Student: The target is an antibiotic biosynthesis monooxygenase from Desulfobacterales: MGILIVKMNVLAEKRKEVWQTINSLTADIKKEQGCVDSGFFQNATDENEILYLTTWTDRNALEAYLKSVKFTVLLGIRSLLRKEPTINICEDESFCRRGGG

The starting minibinder is: MKVTIRRSGNLIFIIFGDSRWVLDLSPEEGTVFIYDEEEKEAFLVSYKKENGEVEISVEPLKQ

In silico complex, binder last:
């Protein structure tokens, strides 16, 4: 299972515009092949920080999304951000497993 | 209301209803007050890092 996290630092005066754009784009991602879950998360301690989280059945599906027009269009919001978005990819199973119980 | 919590590295993703919140766990422990204007609900989120694990408590508040 692949996880994509995109961290965005939004210009304070553009927060409403960013959320409006996000909401208009999010519905289509739920229909992508291999997408298990997706959503935009408000940072509880930073009102100008939004994280985009998506979960995929496998790495190939995630990598196909990263090359897609839909993801490229989503990144168009960078003009509303204070700095370039940070993109991270991780494996879900490394998250909760500890050795020896 | 049902609350779902997911962790990825130092991030805690909190889902309830249509609301989605994220919290950065860079400190070893903390308490954060969250007011969700859309759901008209308040939550107190407490966390503590121990032995490579994180204990998380989410408590609804009547406001």
């Amino acid at each position: 299972m692949g996880i994509l996290i995109v961290k965005m630092n939004v210009l304070a005066e553009k927060r409403k515009e960013v959320w409006q754009t996000i909401n208009s784009l999010t519905a289509d991602i739920k229909k992508e092949q291999g997408c298990v879950d997706s959503g935009f998360f408000q940072n509880a301690t930073d009102e100008n920080e939004i994280l985009y989280l998506t979960t995929w059945t496998d790495r190939n599906a995630l990598e196909a999304y990263l090359k897609s027009v839909k993801f490229t269009v989503l990144l168009g919001i960078r003009s509303l951000l204070r700095k370039e978005p940070t993109i991270n990819i991780c494996e879900d199973e490394s998250f909760c497993r500890r050795g020896g119980g | 209301m049902k609350v779902t919590i997911r962790r990825s590295g130092n991030l805690i993703f909190i889902i309830f209803g249509d609301s989605r919140w994220v919290l950065d766990l860079s400190p070893e422990e903390g308490t954060v007050f969250i007011y969700d204007e859309e759901e008209k609900e308040a939550f107190l989120v407490s966390y503590k890092k121990e032995n490579g694990e994180v204990e998380i408590s989410v408590e609804p508040l009547k406001q």

Tutor: Every structure and outcome here is a computed prediction, and none is a laboratory measurement.

Student: The first variant has glutamate in place of Arg6, isoleucine in place of Phe13 and glycine in place of Glu53. What happens?

Tutor: The binder's Arg6 forms a salt bridge with target Asp37 and a hydrogen bond to Thr55. Its Phe13 lies against target Ile5, Phe41, Leu51 and Leu53, while its Glu53 makes no lasting contact. The variant is predicted to bind far more weakly, with no reliable placement. Charge reversal near Asp37 and a smaller hydrophobic side chain could both hurt, but their effects cannot be separated.

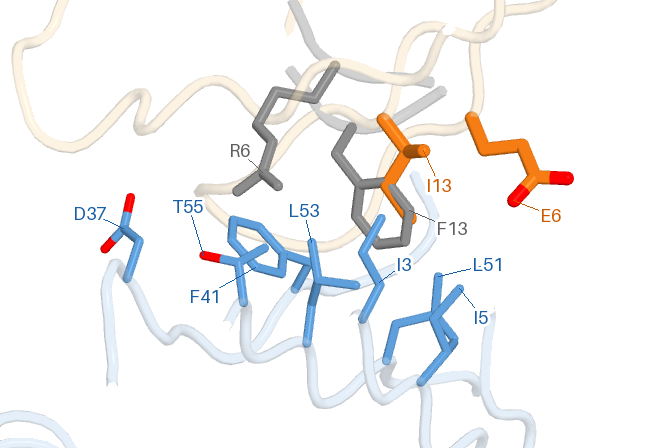
Isoleucine in place of Phe13 and glutamate in place of Arg6, with old side chains gray, new ones orange and target residues, including Asp37, Phe41 and Leu53, blue. Each close-up shows one of several predicted models, with close polar atoms joined by dashes; the description keeps to bonds found in a majority of the models.

Student: What about glycine in place of Met1 and tyrosine in place of Trp21?

Tutor: Met1 sits off the interface, and Trp21, on the binder's third strand, rests on target Gln42 and Ala44. Predicted binding is weaker, and the position on the target becomes uncertain. The smaller ring may contribute, though neither mutation is tested alone.

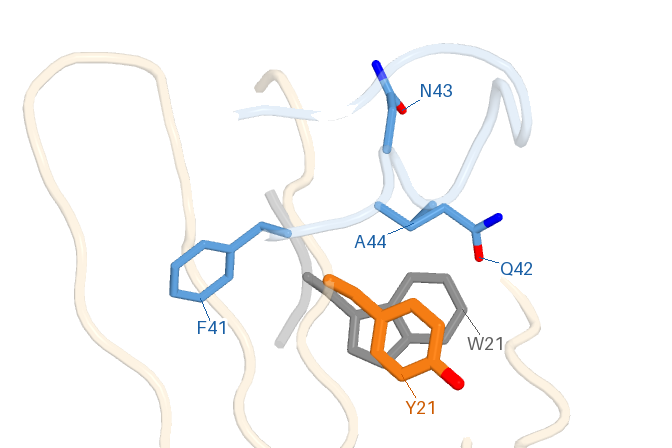
Tyrosine in place of Trp21, beside target Gln42 and Ala44.

Student: And isoleucine in place of Ser8, with lysine in place of Glu53?

Tutor: Ser8, on the binder's first strand, only grazes target Ile5, Cys90 and Phe95, and Glu53 has no steady partner. This variant is predicted to bind more tightly and becomes the parent sequence. Ile8 nestles against target Ile3, Leu53 and Glu93, while Lys53 stays off the interface. A larger, nonpolar side chain plausibly suits that largely hydrophobic spot, although the lysine may share the credit.

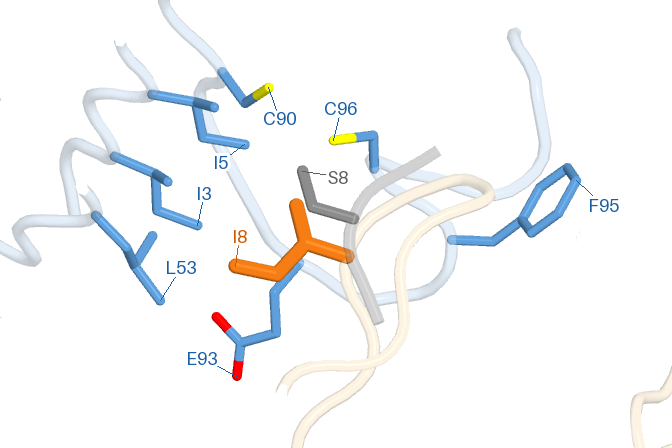
Isoleucine in place of Ser8, with target Ile3, Leu53 and Glu93.

Student: What does methionine in place of Arg20 do?

Tutor: The binder's Arg20 lies along target Gly39, Phe40 and Phe41, close to the like charge of Lys30, and its backbone hydrogen-bonds to that of Gln42. The variant is predicted to bind far more weakly, and no trustworthy complex emerges. Methionine removes the possible repulsion and could keep the backbone bond, so the contacts do not fully explain this. Arginine's reach and flat, polar tip may matter.

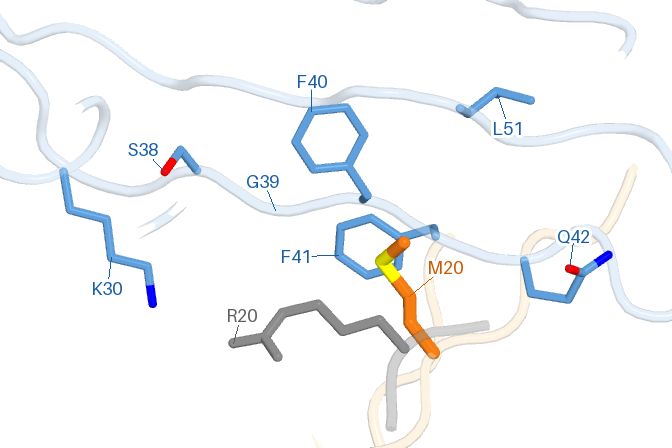
Methionine in place of Arg20, with the variant laid onto the earlier design's pose near target Lys30, Phe40 and Phe41.

Student: How about glutamate in place of Pro27?

Tutor: Pro27 sits in a binder loop without steady target contact. The prediction is tighter binding, so this becomes the parent sequence. Glu27 also stays clear of the target, but the binder's Leu23 now meets target Ala44. Replacing the rigid proline may let the neighboring strand settle differently.

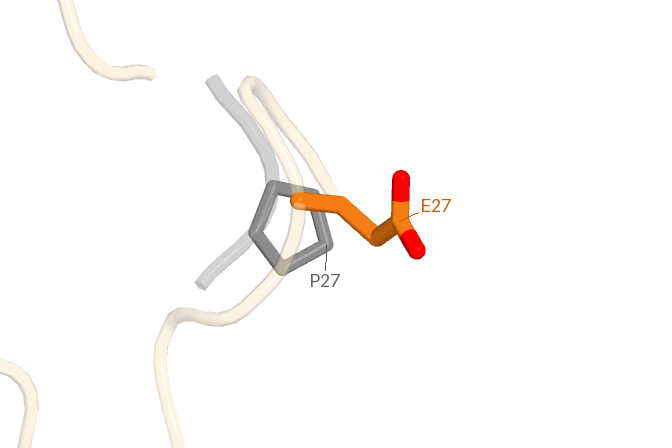
Glutamate in place of Pro27, with no target residue close enough to draw.

Student: Next is arginine in place of Gly9, tyrosine in place of Trp21 and valine in place of Glu59.

Tutor: Gly9, in a binder loop, shares a backbone hydrogen bond with target Glu93. Trp21 rests on target Gln42 and Ala44, and Glu59 has no lasting contact. Predicted binding is about the same, so the parent sequence stays. Arg9 keeps the backbone bond and reaches target Cys96, Tyr21 only brushes target Phe41 and Gln42, and Val59 remains off the interface. Tyrosine at 21 can therefore be tolerated in this combination, though gains and losses might cancel.

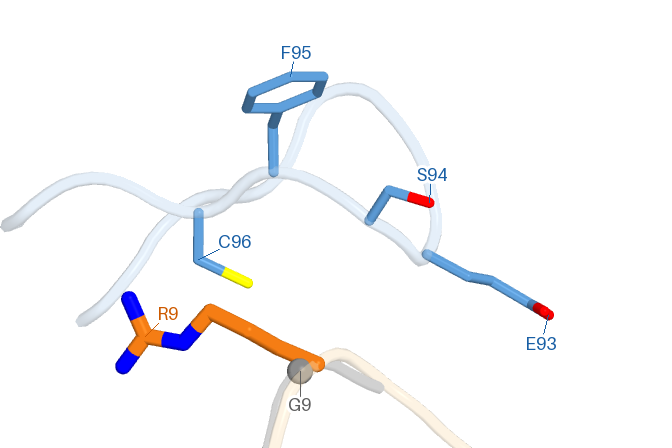
Arginine in place of Gly9, near target Glu93 and Cys96.

Student: What about tyrosine in place of Arg6, isoleucine in place of Val22 and phenylalanine in place of Leu23?

Tutor: The binder's Arg6 now forms its salt bridge with target Glu93 and still hydrogen-bonds to Thr55. Val22 touches target Phe41, Asn43 and Leu51, with backbone bonds to Gln42 and Ala44, and Leu23 leans on Ala44. This variant is predicted to bind far more weakly, with no dependable pose. Losing the salt bridge or crowding the paired strands could be responsible.

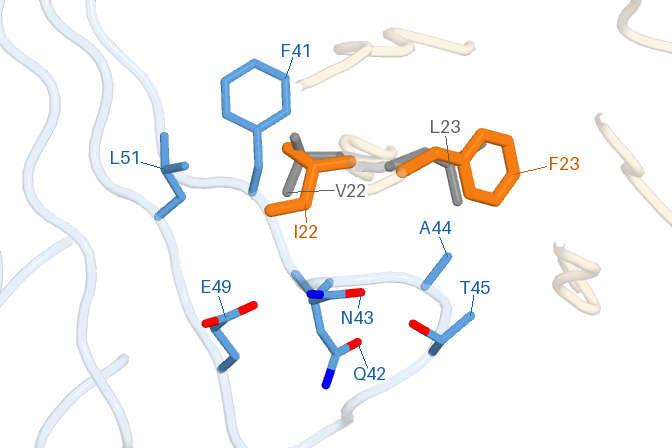
Isoleucine in place of Val22 and phenylalanine in place of Leu23, near target Phe41, Ala44 and Leu51.

Student: And phenylalanine in place of Tyr47?

Tutor: Tyr47, on the binder's fifth strand, makes no steady target contact. Weaker binding is predicted. Phe47 makes none either, but the binder's Ile8 loses target Ile3, its Ile34 loses Ala44, and its Val32 shifts from Thr45 to Ala44. The missing hydroxyl may help hold the binder's own shape.

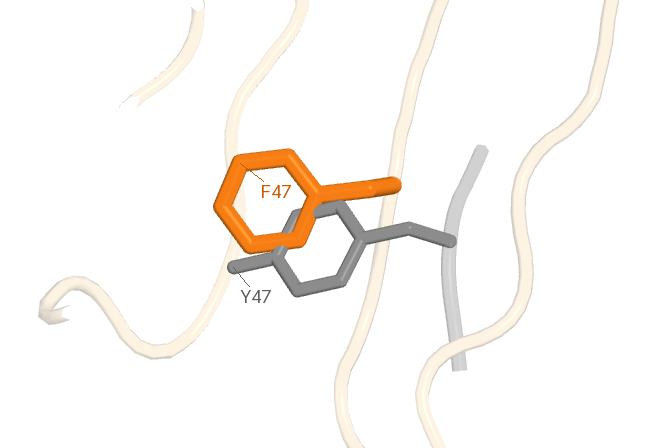
Phenylalanine in place of Tyr47, with no target residue within drawing range.

Student: What comes of tyrosine in place of Leu11, alanine in place of Val32 and threonine in place of Glu39?

Tutor: Leu11, on the binder's second strand, touches target Leu51, Val32 touches target Thr45, and the binder's Glu39 is in a loop off the interface. The variant is predicted to bind more tightly, and all three mutations pass into the parent sequence. Tyr11 spans target Ile5 and Leu51, Ala32 meets target Ala44 while the binder's Ile34 leaves it, and Thr39 gains no partner. The ring may cover more hydrophobic surface, but this variant alone cannot assign credit.

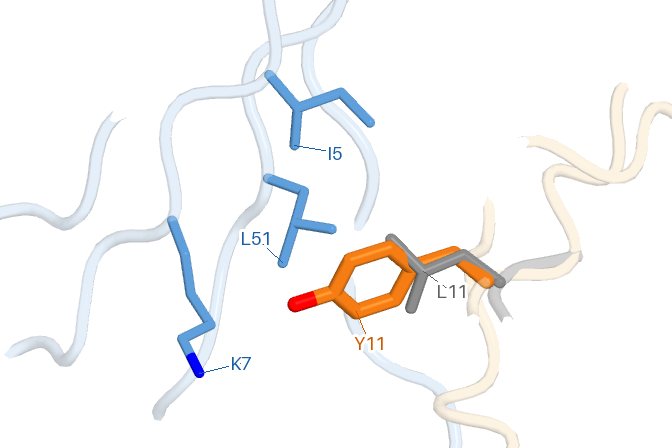
Tyrosine in place of Leu11, with target Ile5, Lys7 and Leu51.

Student: What if only that position goes back, with leucine in place of Tyr11?

Tutor: Tyr11 lies over target Ile5 and Leu51. With leucine, the binder is predicted to bind more weakly, which shows that tyrosine itself helps in this sequence. Leu11 touches the same residues, so the contacts alone do not explain the gap. The broader ring may simply fit them better.

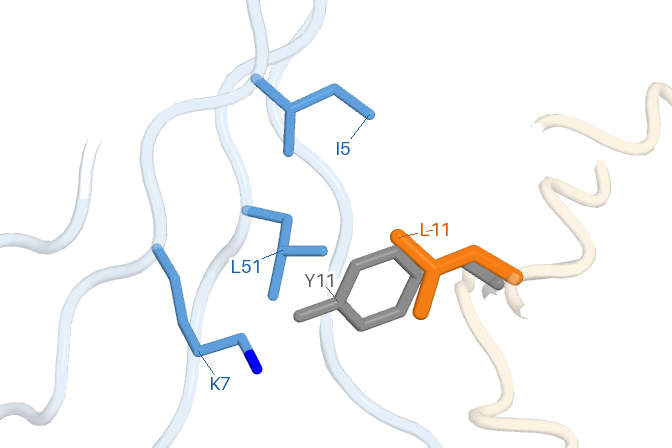
Leucine in place of Tyr11, next to target Ile5, Lys7 and Leu51.

Student: And arginine in place of Gly9 by itself?

Tutor: Gly9 has its backbone bond to target Glu93. Predicted binding hardly moves, and glycine stays. Arg9 keeps that bond, hydrogen-bonds to target Asn88 and touches Cys96, but the binder's Tyr11 loses target Ile5. The gains and the loss may offset each other.

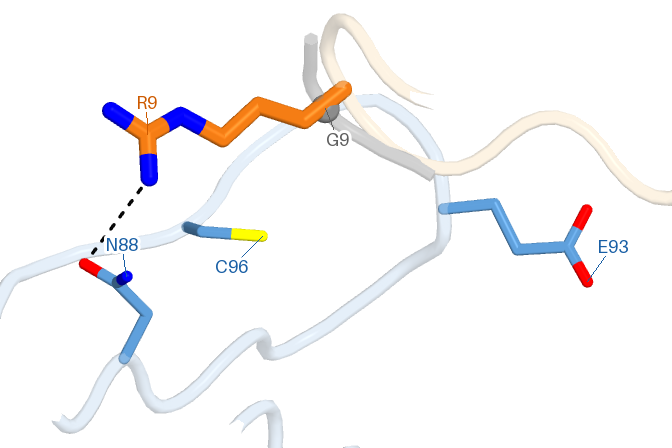
Arginine in place of Gly9, with target Asn88, Glu93 and Cys96.

Student: How does arginine in place of Thr4 fare?

Tutor: Thr4, on the binder's first strand, has no lasting target contact. The variant is predicted to bind about as well as the parent sequence and is not kept. Arg4 finds no partner either, probably because it points away from the target.

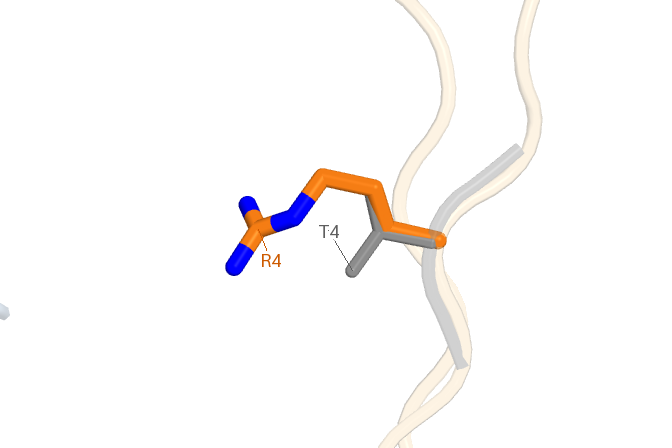
Arginine in place of Thr4, with no target residue near enough to show.

Student: And valine in place of Ile14?

Tutor: The binder's Ile14 only skims target Phe41. Predicted binding is essentially unchanged, so isoleucine remains. Val14 skims the same residue, and both branched side chains suit a strand, which may explain the tolerance.

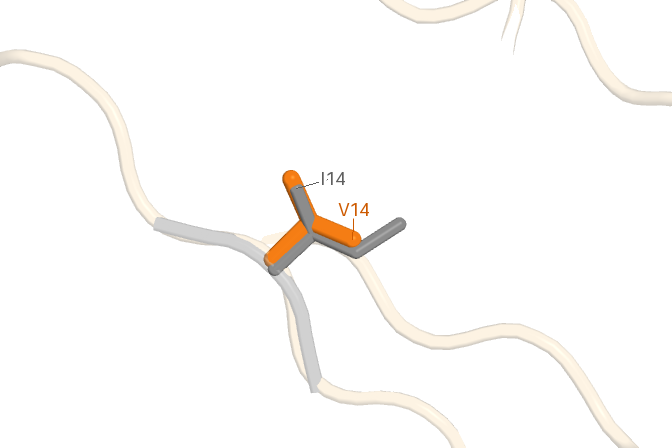
Valine in place of Ile14, with no target residue close enough to draw.

Student: What about glycine in place of Met1 and threonine in place of Lys2?

Tutor: Both sit at the binder's tip, without steady target contact. No real change in binding is predicted, and the parent sequence stays. The new residues make no contact either, so this end seems permissive.

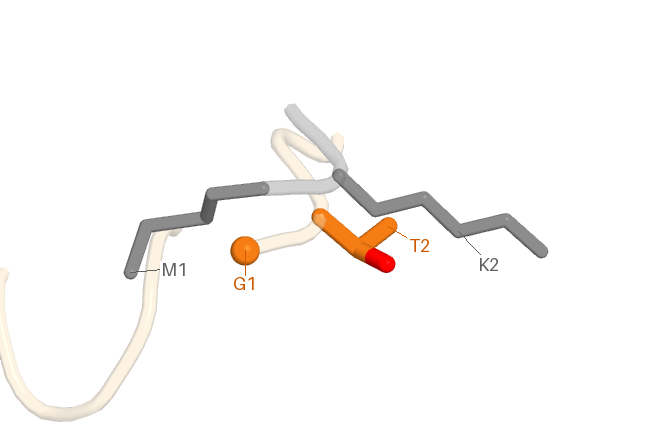
Glycine in place of Met1 and threonine in place of Lys2, with no target residue in drawing range.

Student: Then serine in place of Arg7, alanine in place of Gly9 and leucine in place of Ala32?

Tutor: Arg7 brushes target Glu93, Gly9 bonds to that residue's backbone, and Ala32 rests on target Ala44. This combination is predicted to bind more weakly. Ser7 still brushes Glu93, and Ala9 keeps the bond and adds target Cys96. Leu32 leaves Ala44 and only grazes target Thr45, while the binder's Arg20 loses target Gly39. Leucine may be too bulky there, but the other mutations could contribute.

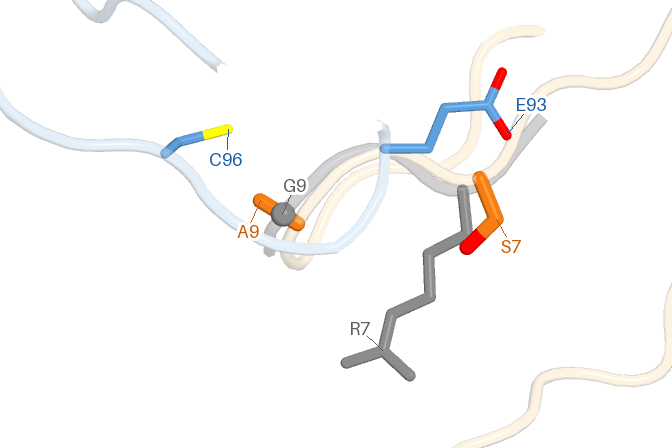
Alanine in place of Gly9 and serine in place of Arg7, near target Glu93 and Cys96.

Student: What does arginine in place of Phe13 do?

Tutor: The binder's Phe13 covers target Ile5, Phe41, Leu51 and Leu53. The prediction is weaker binding. Arg13 gains a salt bridge with target Asp37 and keeps Phe41 and Leu53, but gives up Ile5 and Leu51. The binder's Ile8 also loses target Leu53 and Glu93, and its Tyr11 loses Ile5. A salt bridge apparently cannot replace a ring on this hydrophobic patch.

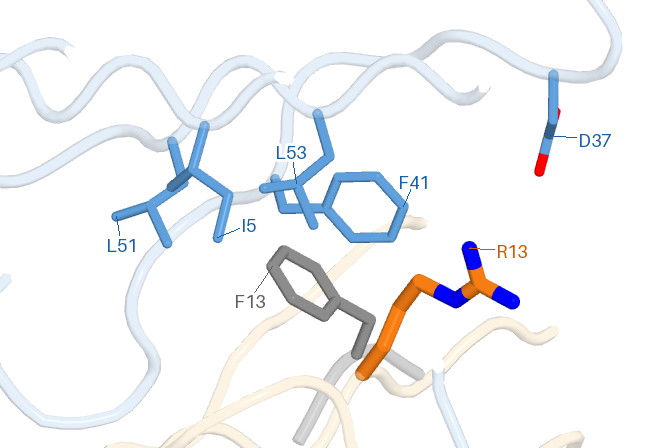
Arginine in place of Phe13, with target Ile5, Asp37, Phe41, Leu51 and Leu53.

Student: Which design is best overall?

Tutor: The current parent sequence, which carries Ile8, Tyr11, Glu27, Ala32, Thr39 and Lys53. It is predicted to bind far more tightly than the start, with a confidently modelled interface: MKVTIRRIGNYIFIIFGDSRWVLDLSEEEGTAFIYDEETKEAFLVSYKKENGKVEISVEPLKQ

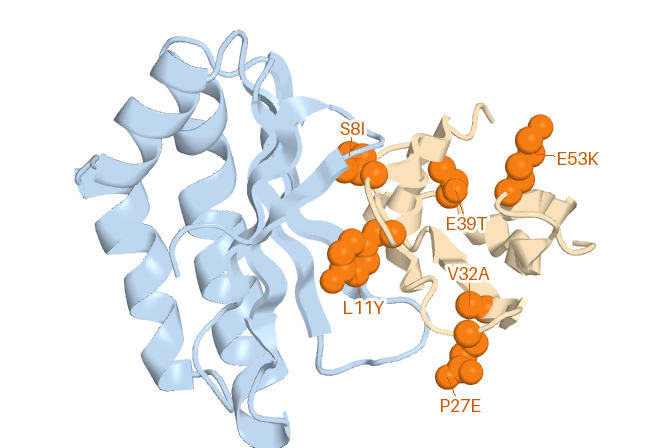
The whole final complex, with the target pale blue, the binder pale orange and side chains that differ from the start as orange spheres.

Student: So what does this target want from a binder?

Tutor: The predictions favor covering the target's hydrophobic sheet, at Ile3, Ile5, Phe41, Leu51 and Leu53, with the binder's nonpolar Ile8 and Ile15 and aromatic Tyr11 and Phe13. They also favor strand pairing, with binder Arg20 and Val22 making backbone bonds to target Gln42 and Ala44, and Trp21, Leu23 and a small Ala32 gathered around Ala44. At target Glu93, binder Arg6 supplies a salt bridge and Gly9 a backbone bond, though Arg6 is never changed alone.

The clearest mutations to avoid in the binder are methionine at 20, arginine at 13 and leucine at 11. Away from the interface, the predictions favor tyrosine over phenylalanine at 47 and glutamate over proline at 27, so residues that never steadily touch the target still deserve attention.